# Swapping residues in a minibinder against a YlxR domain protein

The target is a YlxR domain-containing protein from Chloroflexota.

Target sequence: MVKTQIPRPRHIPQRTCVACGGKKPKRELVRIIRTASGAAEVDPTGKRSGRGAYFCKAQACWESGLRRDRLEHVLRTKIGPENRQHLLEYGGGFTDGREREFEGAEGEAR

Starting binder sequence: DFERIFAKLGENSANDLLDRFILEYEHKLSPRIFRRFLRYFRRNIRENGLELDDDDEKLLERYIRYYQ

In silico complex, binder last:
Amino acid sequence: MVKTQIPRPRHIPQRTCVACGGKKPKRELVRIIRTASGAAEVDPTGKRSGRGAYFCKAQACWESGLRRDRLEHVLRTKIGPENRQHLLEYGGGFTDGREREFEGAEGEAR
Amino acid sequence: DFERIFAKLGENSANDLLDRFILEYEHKLSPRIFRRFLRYFRRNIRENGLELDDDDEKLLERYIRYYQ
């Protein structure tokens, strides 16, 4: 009767970004879930049922991950063109939607 | 009771359940009870046709192996 009493490290909920392979706390990642219809949708709270995959909160990861079929592989589903574009638009928000065109319209007066 | 624990956590996805259960109960339950939950969790996933992502599948199997 020997119990393994080696102290276990405390569990830290981490996930792997499917684009860059980085392991990060779940709160630093965005979960994408496969829905019952097979579509991929952003799950901001991480609480929706279904198979999930994760991207960093960085536009580059969304662009590279969605350009390749890594998200489709991890979710075990096909992602159509409109679905892919919707995800790309969501990921684009991580570079701040204030692109040059808005800055020229208002920020220059300051 | 496992079903009561699942009911309190059941509003979440299966991967969220595993993380939350480990965080909340690994230190509170005896190793024997925790082992029984891990096996029940795996069986429940299989019987209900639920899917885990790769990270959660690896985590679950690692914990089951550690506590067998």

Every structure and binding outcome here is a computed prediction, not a measurement.

Round 1. Does pairing p.Asn15Gln with p.Ile22Glu in the binder favour binding or disfavour it? Prediction: disfavours it. In the starting binder's second helix, Asn15 hydrogen-bonds to target Tyr54 and Ile22 rests against target His11. The variant cannot be placed on the target with confidence, so its contacts are unknown. A longer amide or a charge replacing a greasy contact could each be responsible. The starting design remains the current lead.

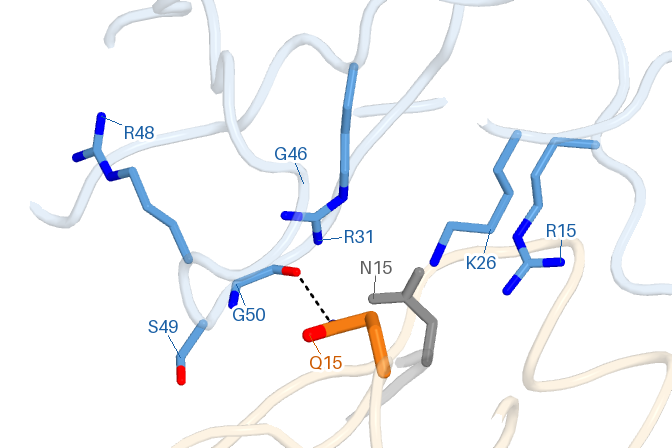
The p.Asn15Gln swap near target Arg15, Lys26 and Arg31, with the old side chain grey, the new one orange and target residues blue. Dashes in these pictures mark polar contacts in a single prediction; the description keeps to bonds found in a majority of the models.

Round 2. Does the variant with p.Ser13Val and p.Asp53Glu gain or lose affinity? Prediction: neither; affinity is about the same. Both are loop swaps. Binder Glu53 keeps aspartate's contact with target Gly52 and adds salt bridges to target Arg15 and Arg31 and a hydrogen bond to Tyr54. However, Val13 lacks serine's backbone hydrogen bond with target Lys47, and binder Asp16 and Asp19 each lose a salt bridge. Gains and losses may cancel, and neither swap is kept.

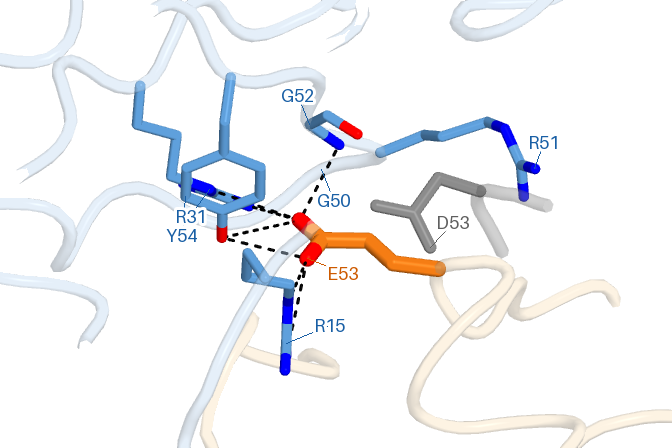
The p.Asp53Glu swap among target Arg15, Arg31, Gly52 and Tyr54.

Round 3. Do p.Tyr63His and p.Tyr66His cost us anything in binding? Prediction: no cost; binding roughly holds. In the binder's fourth helix, Tyr63 only grazes target His11, while Tyr66 lies against target Arg8. Neither histidine keeps a stable contact, and binder Glu26 loses its salt bridge to that arginine. These contacts seem to contribute little at this stage. The current lead is unchanged.

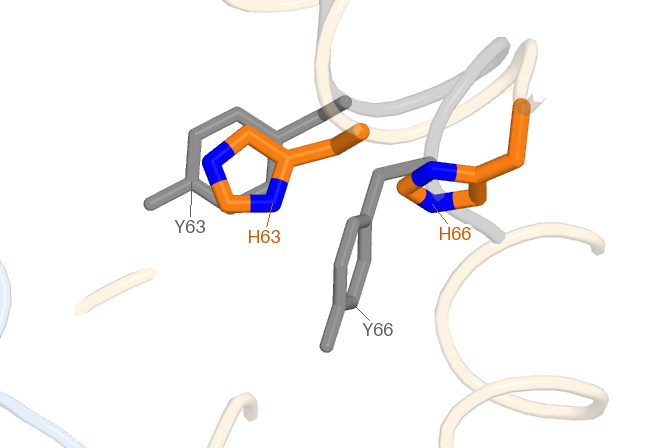
The p.Tyr63His and p.Tyr66His swaps, with the old binder laid onto the new pose and no target residue close enough to draw.

Round 4. Do p.Asp16Tyr and p.Glu26Gln favour binding or disfavour it? Prediction: they favour it. These second-helix swaps give up salt bridges to target Lys26 and Arg8, respectively. Instead, binder Tyr16 leans on target Lys47, and Gln26 hydrogen-bonds to target Arg8 and Pro9, both bonds involving backbone atoms. Binder His27 and Leu29 also engage Arg8. Exposed salt bridges compete with water, so a ring against lysine's hydrocarbon stem and well-aimed hydrogen bonds may be worth more. The pair enters the current lead.

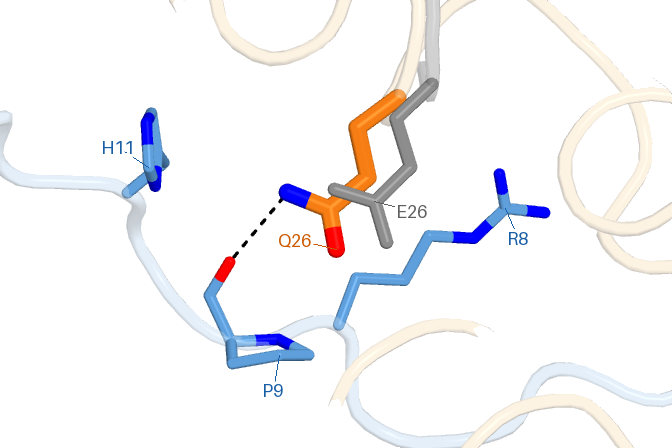
The p.Glu26Gln swap beside target Arg8, Pro9 and His11.

Round 5. With p.Asp53Gln and p.Tyr63Trp, does the binder gain or lose affinity? Prediction: it loses affinity. In the current lead, loop residue Asp53 touches target Gly52, and Tyr63 now both hydrogen-bonds to and nestles against target His11. The variant has no reliable pose. Removing an acid near target arginines could hurt, as could tryptophan's bulk, given that the earlier variants with Glu53 and with His63 held their ground. Both swaps are dropped.

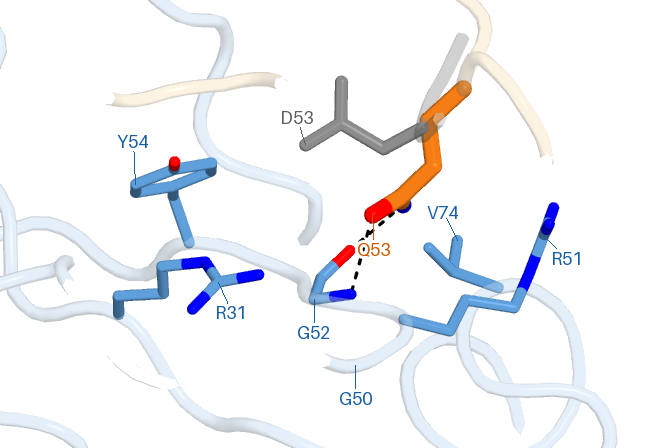
The p.Asp53Gln swap near target Arg31, Arg51, Gly52 and Tyr54.

Round 6. Is there a binding cost to p.Glu51Leu and p.Asp56Arg? Prediction: yes, a large one. The binder's loop residue Glu51 forms a salt bridge with target Arg34, and Asp56 in its fourth helix forms another with target Arg15. One swap erases a negative charge and the other reverses one. No dependable pose emerges, but repulsion from this arginine-rich surface is a likely contributor. The current lead stands.

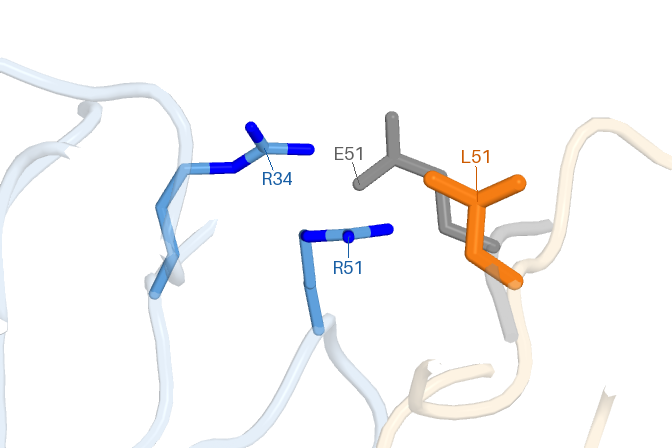
The p.Glu51Leu swap near target Arg34 and Arg51, with the variant laid onto the earlier design's pose.

Round 7. Does combining p.Asn15Phe and p.Glu51Met favour binding or disfavour it? Prediction: disfavours it. Binder Phe15 presses against target Arg15, Lys26 and Tyr54 but cannot make asparagine's hydrogen bonds to the last two. Met51 merely brushes target Arg34 and Arg51, with the salt bridge gone. Both swaps offer grease where polar pairing was available, which may explain the drop. Neither is kept.

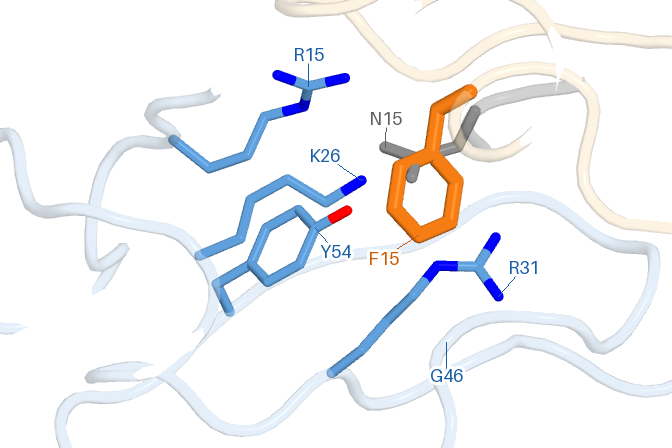
The p.Asn15Phe swap among target Arg15, Lys26 and Tyr54.

Round 8. Is affinity gained or lost with p.Leu23Ser and p.Leu59Phe? Prediction: it is lost. Leu23 in the binder's second helix covers target His11 and Pro13, and Leu59 in its fourth helix also meets His11. Neither replacement holds a contact, and binder Asn15 and Asp19 lose hydrogen bonds, although Asp53 gains some. Serine may be too small and phenylalanine the wrong shape for this patch. The leucines stay.

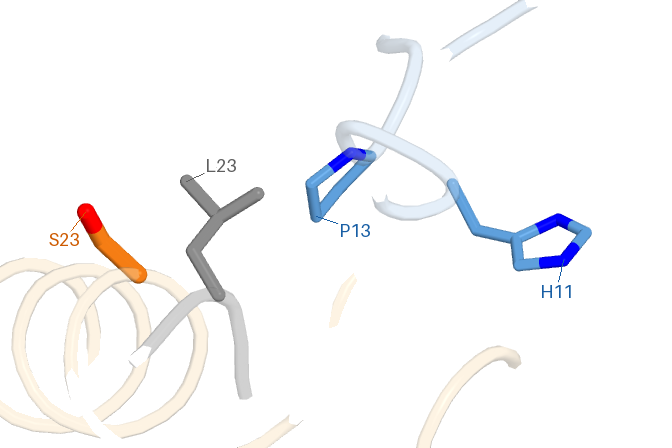
The p.Leu23Ser swap beside target His11 and Pro13.

Round 9. Do p.Gly10Asn and p.Leu23Phe cost any binding? Prediction: yes, binding weakens. The binder's loop residue Gly10 skims target Ser49, whereas Asn10 has no lasting contact. Phe23 only just reaches target His11 and gives up Pro13. With both a smaller and a larger residue losing contact at position 23, leucine's shape seems to matter, though the glycine swap may share the blame. The current lead is retained.

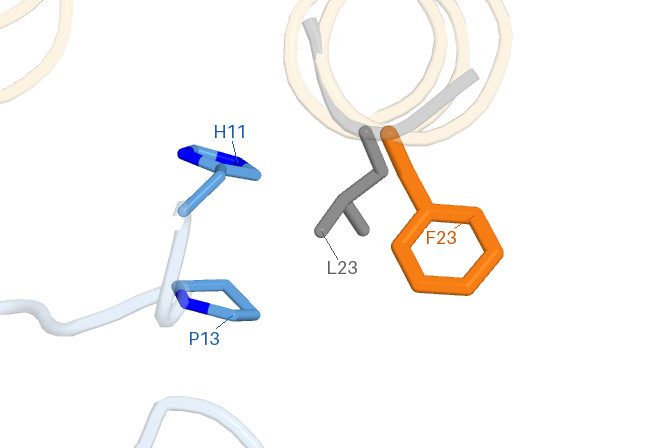
The p.Leu23Phe swap beside target His11 and Pro13.

Round 10. Do p.Glu51Leu and p.Leu59Phe together favour binding or disfavour it? Prediction: they disfavour it. The binder gives up the acid that pairs with target Arg34 and the leucine against target His11, and the modelled pose becomes uncertain. Every variant lacking Glu51 has fared worse, suggesting that its charge matters, though each carried another swap. This pair is also set aside.

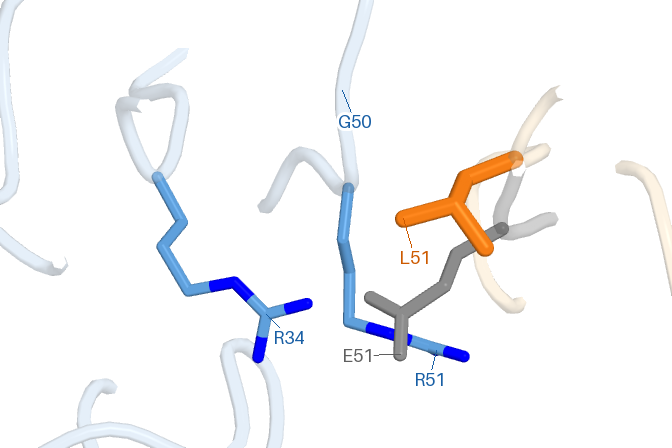
The p.Glu51Leu swap near target Arg34, Gly50 and Arg51.

Round 11. Does the variant carrying p.Asn15Ser and p.Arg39Ile gain or lose affinity? Prediction: it gains affinity. Binder Ser15 keeps asparagine's hydrogen bonds to target Lys26 and Tyr54 and adds one to target Arg15. A compact polar group may fit here better than glutamine or phenylalanine. Position 39, in the binder's third helix, makes no sustained contact either way, though losing its positive charge could help against so basic a target. Both swaps join the current lead.

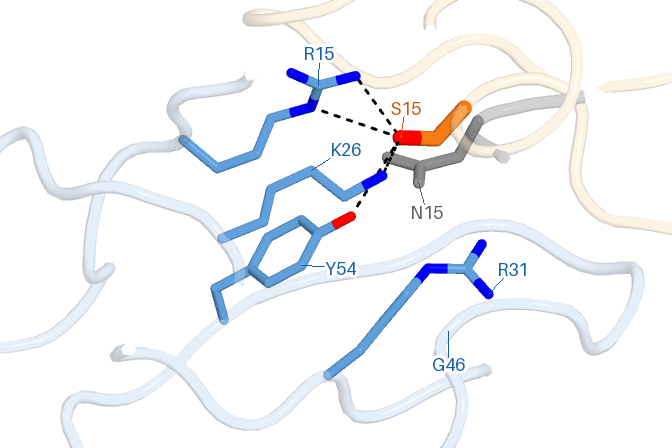
The p.Asn15Ser swap among target Arg15, Lys26 and Tyr54.

Round 12. Do we pay anything in binding for p.Asn12Leu and p.Leu59Ile? Prediction: no, binding improves. The binder's loop position 12 stays in faint contact with target Lys47, Arg48 and Ser49. Ile59 trades leucine's firmer contact with target His11 for light touches on His11, Gln14 and Arg15. The new side-chain contacts explain little, but binder Gly10 and Ser15 gain backbone hydrogen bonds to target Ser49 and Arg15, respectively, hinting at better seating. The current lead takes both swaps.

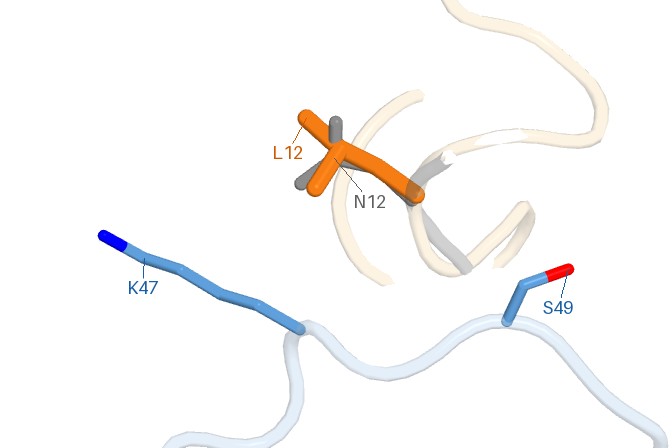
The p.Asn12Leu swap near target Lys47 and Ser49.

Round 13. Are p.Leu52Tyr and p.Asp55Leu favourable or unfavourable for binding? Prediction: unfavourable. In the binder's loop, Tyr52 preserves the backbone hydrogen bond to target Arg51. In the fourth helix, Leu55 still lies against target Arg15 but cannot reproduce aspartate's hydrogen bonds to the side chain and backbone of target Thr16. That loss is the most visible explanation, though tyrosine may contribute. Neither swap goes forward.

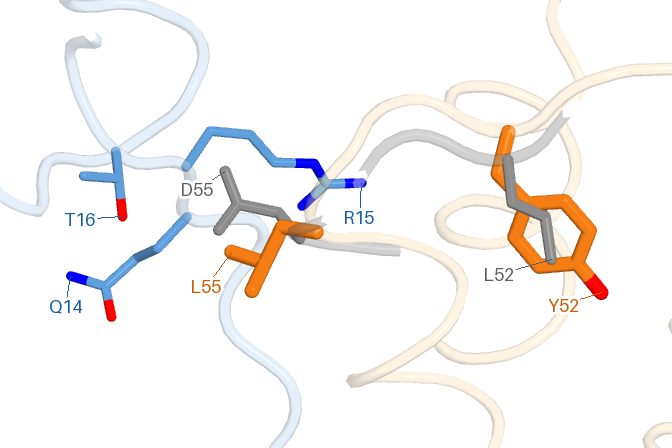
The p.Asp55Leu and p.Leu52Tyr swaps, with target Gln14, Arg15 and Thr16.

Round 14. Does the binder gain or lose affinity with p.Leu29Met and p.Leu52Gln? Prediction: it loses affinity. These two loop leucines make backbone hydrogen bonds to target Arg8 and Arg51, respectively. Both bonds disappear, and the binder's second helix rearranges its contacts around target His11. The swaps leave the backbone's chemistry intact, so the leucines may help by holding their loops in position. They stay in the current lead.

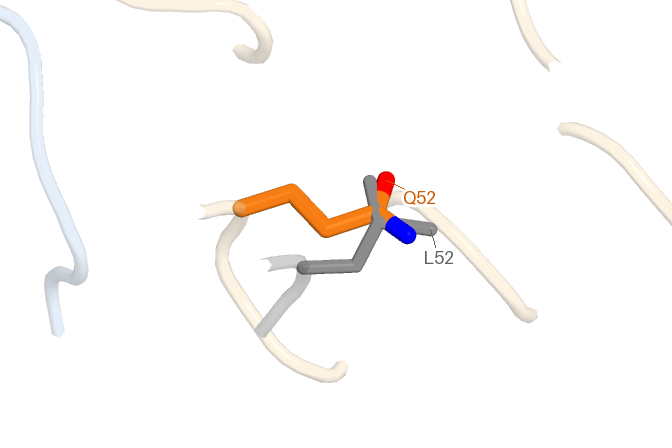
The p.Leu52Gln swap, with no target residue close enough to draw.

Round 15. Do p.Glu11Lys and p.Asn44Val carry a cost in binding? Prediction: no, binding stays about level. The binder's loop position 11 only grazes target Ser49 with either charge, and position 44 in its third helix has no persistent contact. Binder Tyr67 slips off target Arg8. Charge reversal seems tolerable at the fringe, where no salt bridge is at stake. The current lead is unchanged.

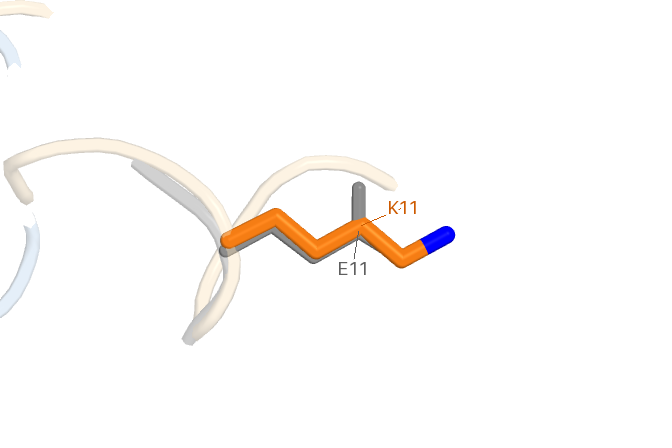
The p.Glu11Lys swap, with no target residue close enough to draw.

Round 16. Do p.His27Leu and p.Leu52Ser favour binding or disfavour it? Prediction: they strongly disfavour it. His27 in the binder's second helix lies against target Arg8, a contact leucine does not keep. Ser52 retains the backbone bond to target Arg51, but binder Asp19 and Gln26 lose hydrogen bonds to target His11 and Pro9. Losing the histidine ring may loosen this end of the interface, although every variant replacing Leu52 has also fared worse. Both swaps are discarded.

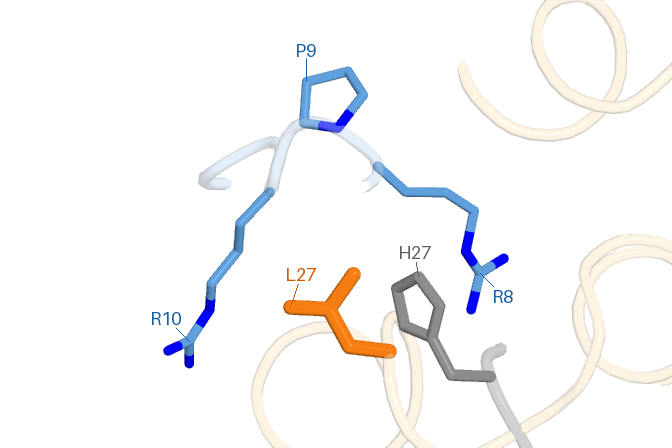
The p.His27Leu swap near target Arg8, Pro9 and Arg10.

The best design overall comes from round 12 and carries p.Asn12Leu, p.Ser15 in place of Asn15, p.Asp16Tyr, p.Glu26Gln, p.Arg39Ile and p.Leu59Ile. Its predicted binding is far better than the starting binder's, with a confidently modelled interface.

Final binder sequence: DFERIFAKLGELSASYLLDRFILEYQHKLSPRIFRRFLIYFRRNIRENGLELDDDDEKILERYIRYYQ

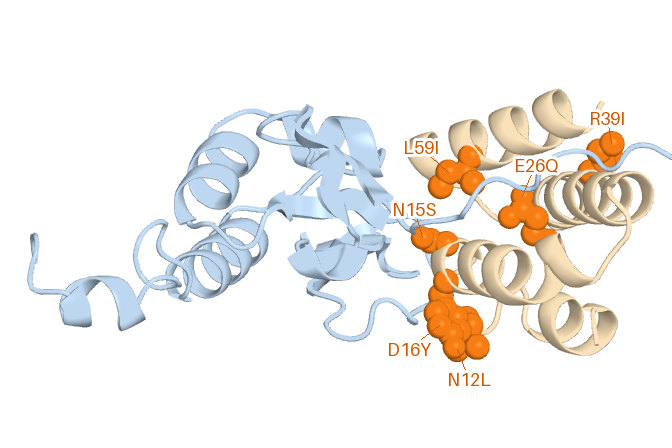
The final complex, with the target pale blue, the binder pale orange and side chains that differ from the start as orange spheres.

What does this target want? Swaps came in pairs, so individual credit remains an inference, but the predictions favour acids aimed at its basic residues: binder Asp19 at target Arg15 and Lys26, Glu51 at Arg34, Asp54 at Arg51 and Asp56 at Arg15. They also favour hydrogen-bonding side chains in the right places: a small serine at binder position 15, aspartate at 55 for target Thr16, and glutamine at 26 beside target Arg8 and Pro9.

Around target His11, the modelled interface uses medium-sized aliphatic residues at binder positions 22, 23 and 59, together with Tyr63. Rings supply further contacts, with binder Tyr16 against target Lys47, His27 against Arg8, and Tyr66 and Tyr67 along the stretch from Ile6 to Pro9. Backbone bonds from binder Gly10, Ser13, Leu29 and Leu52 help tie down the loops.

The predictions argue against enlarging binder position 15, putting phenylalanine at 23 or 59, shrinking Leu23, or replacing His27 or the loop leucines. They also discourage trading the acids at 51, 55 and 56 for greasy or positive side chains.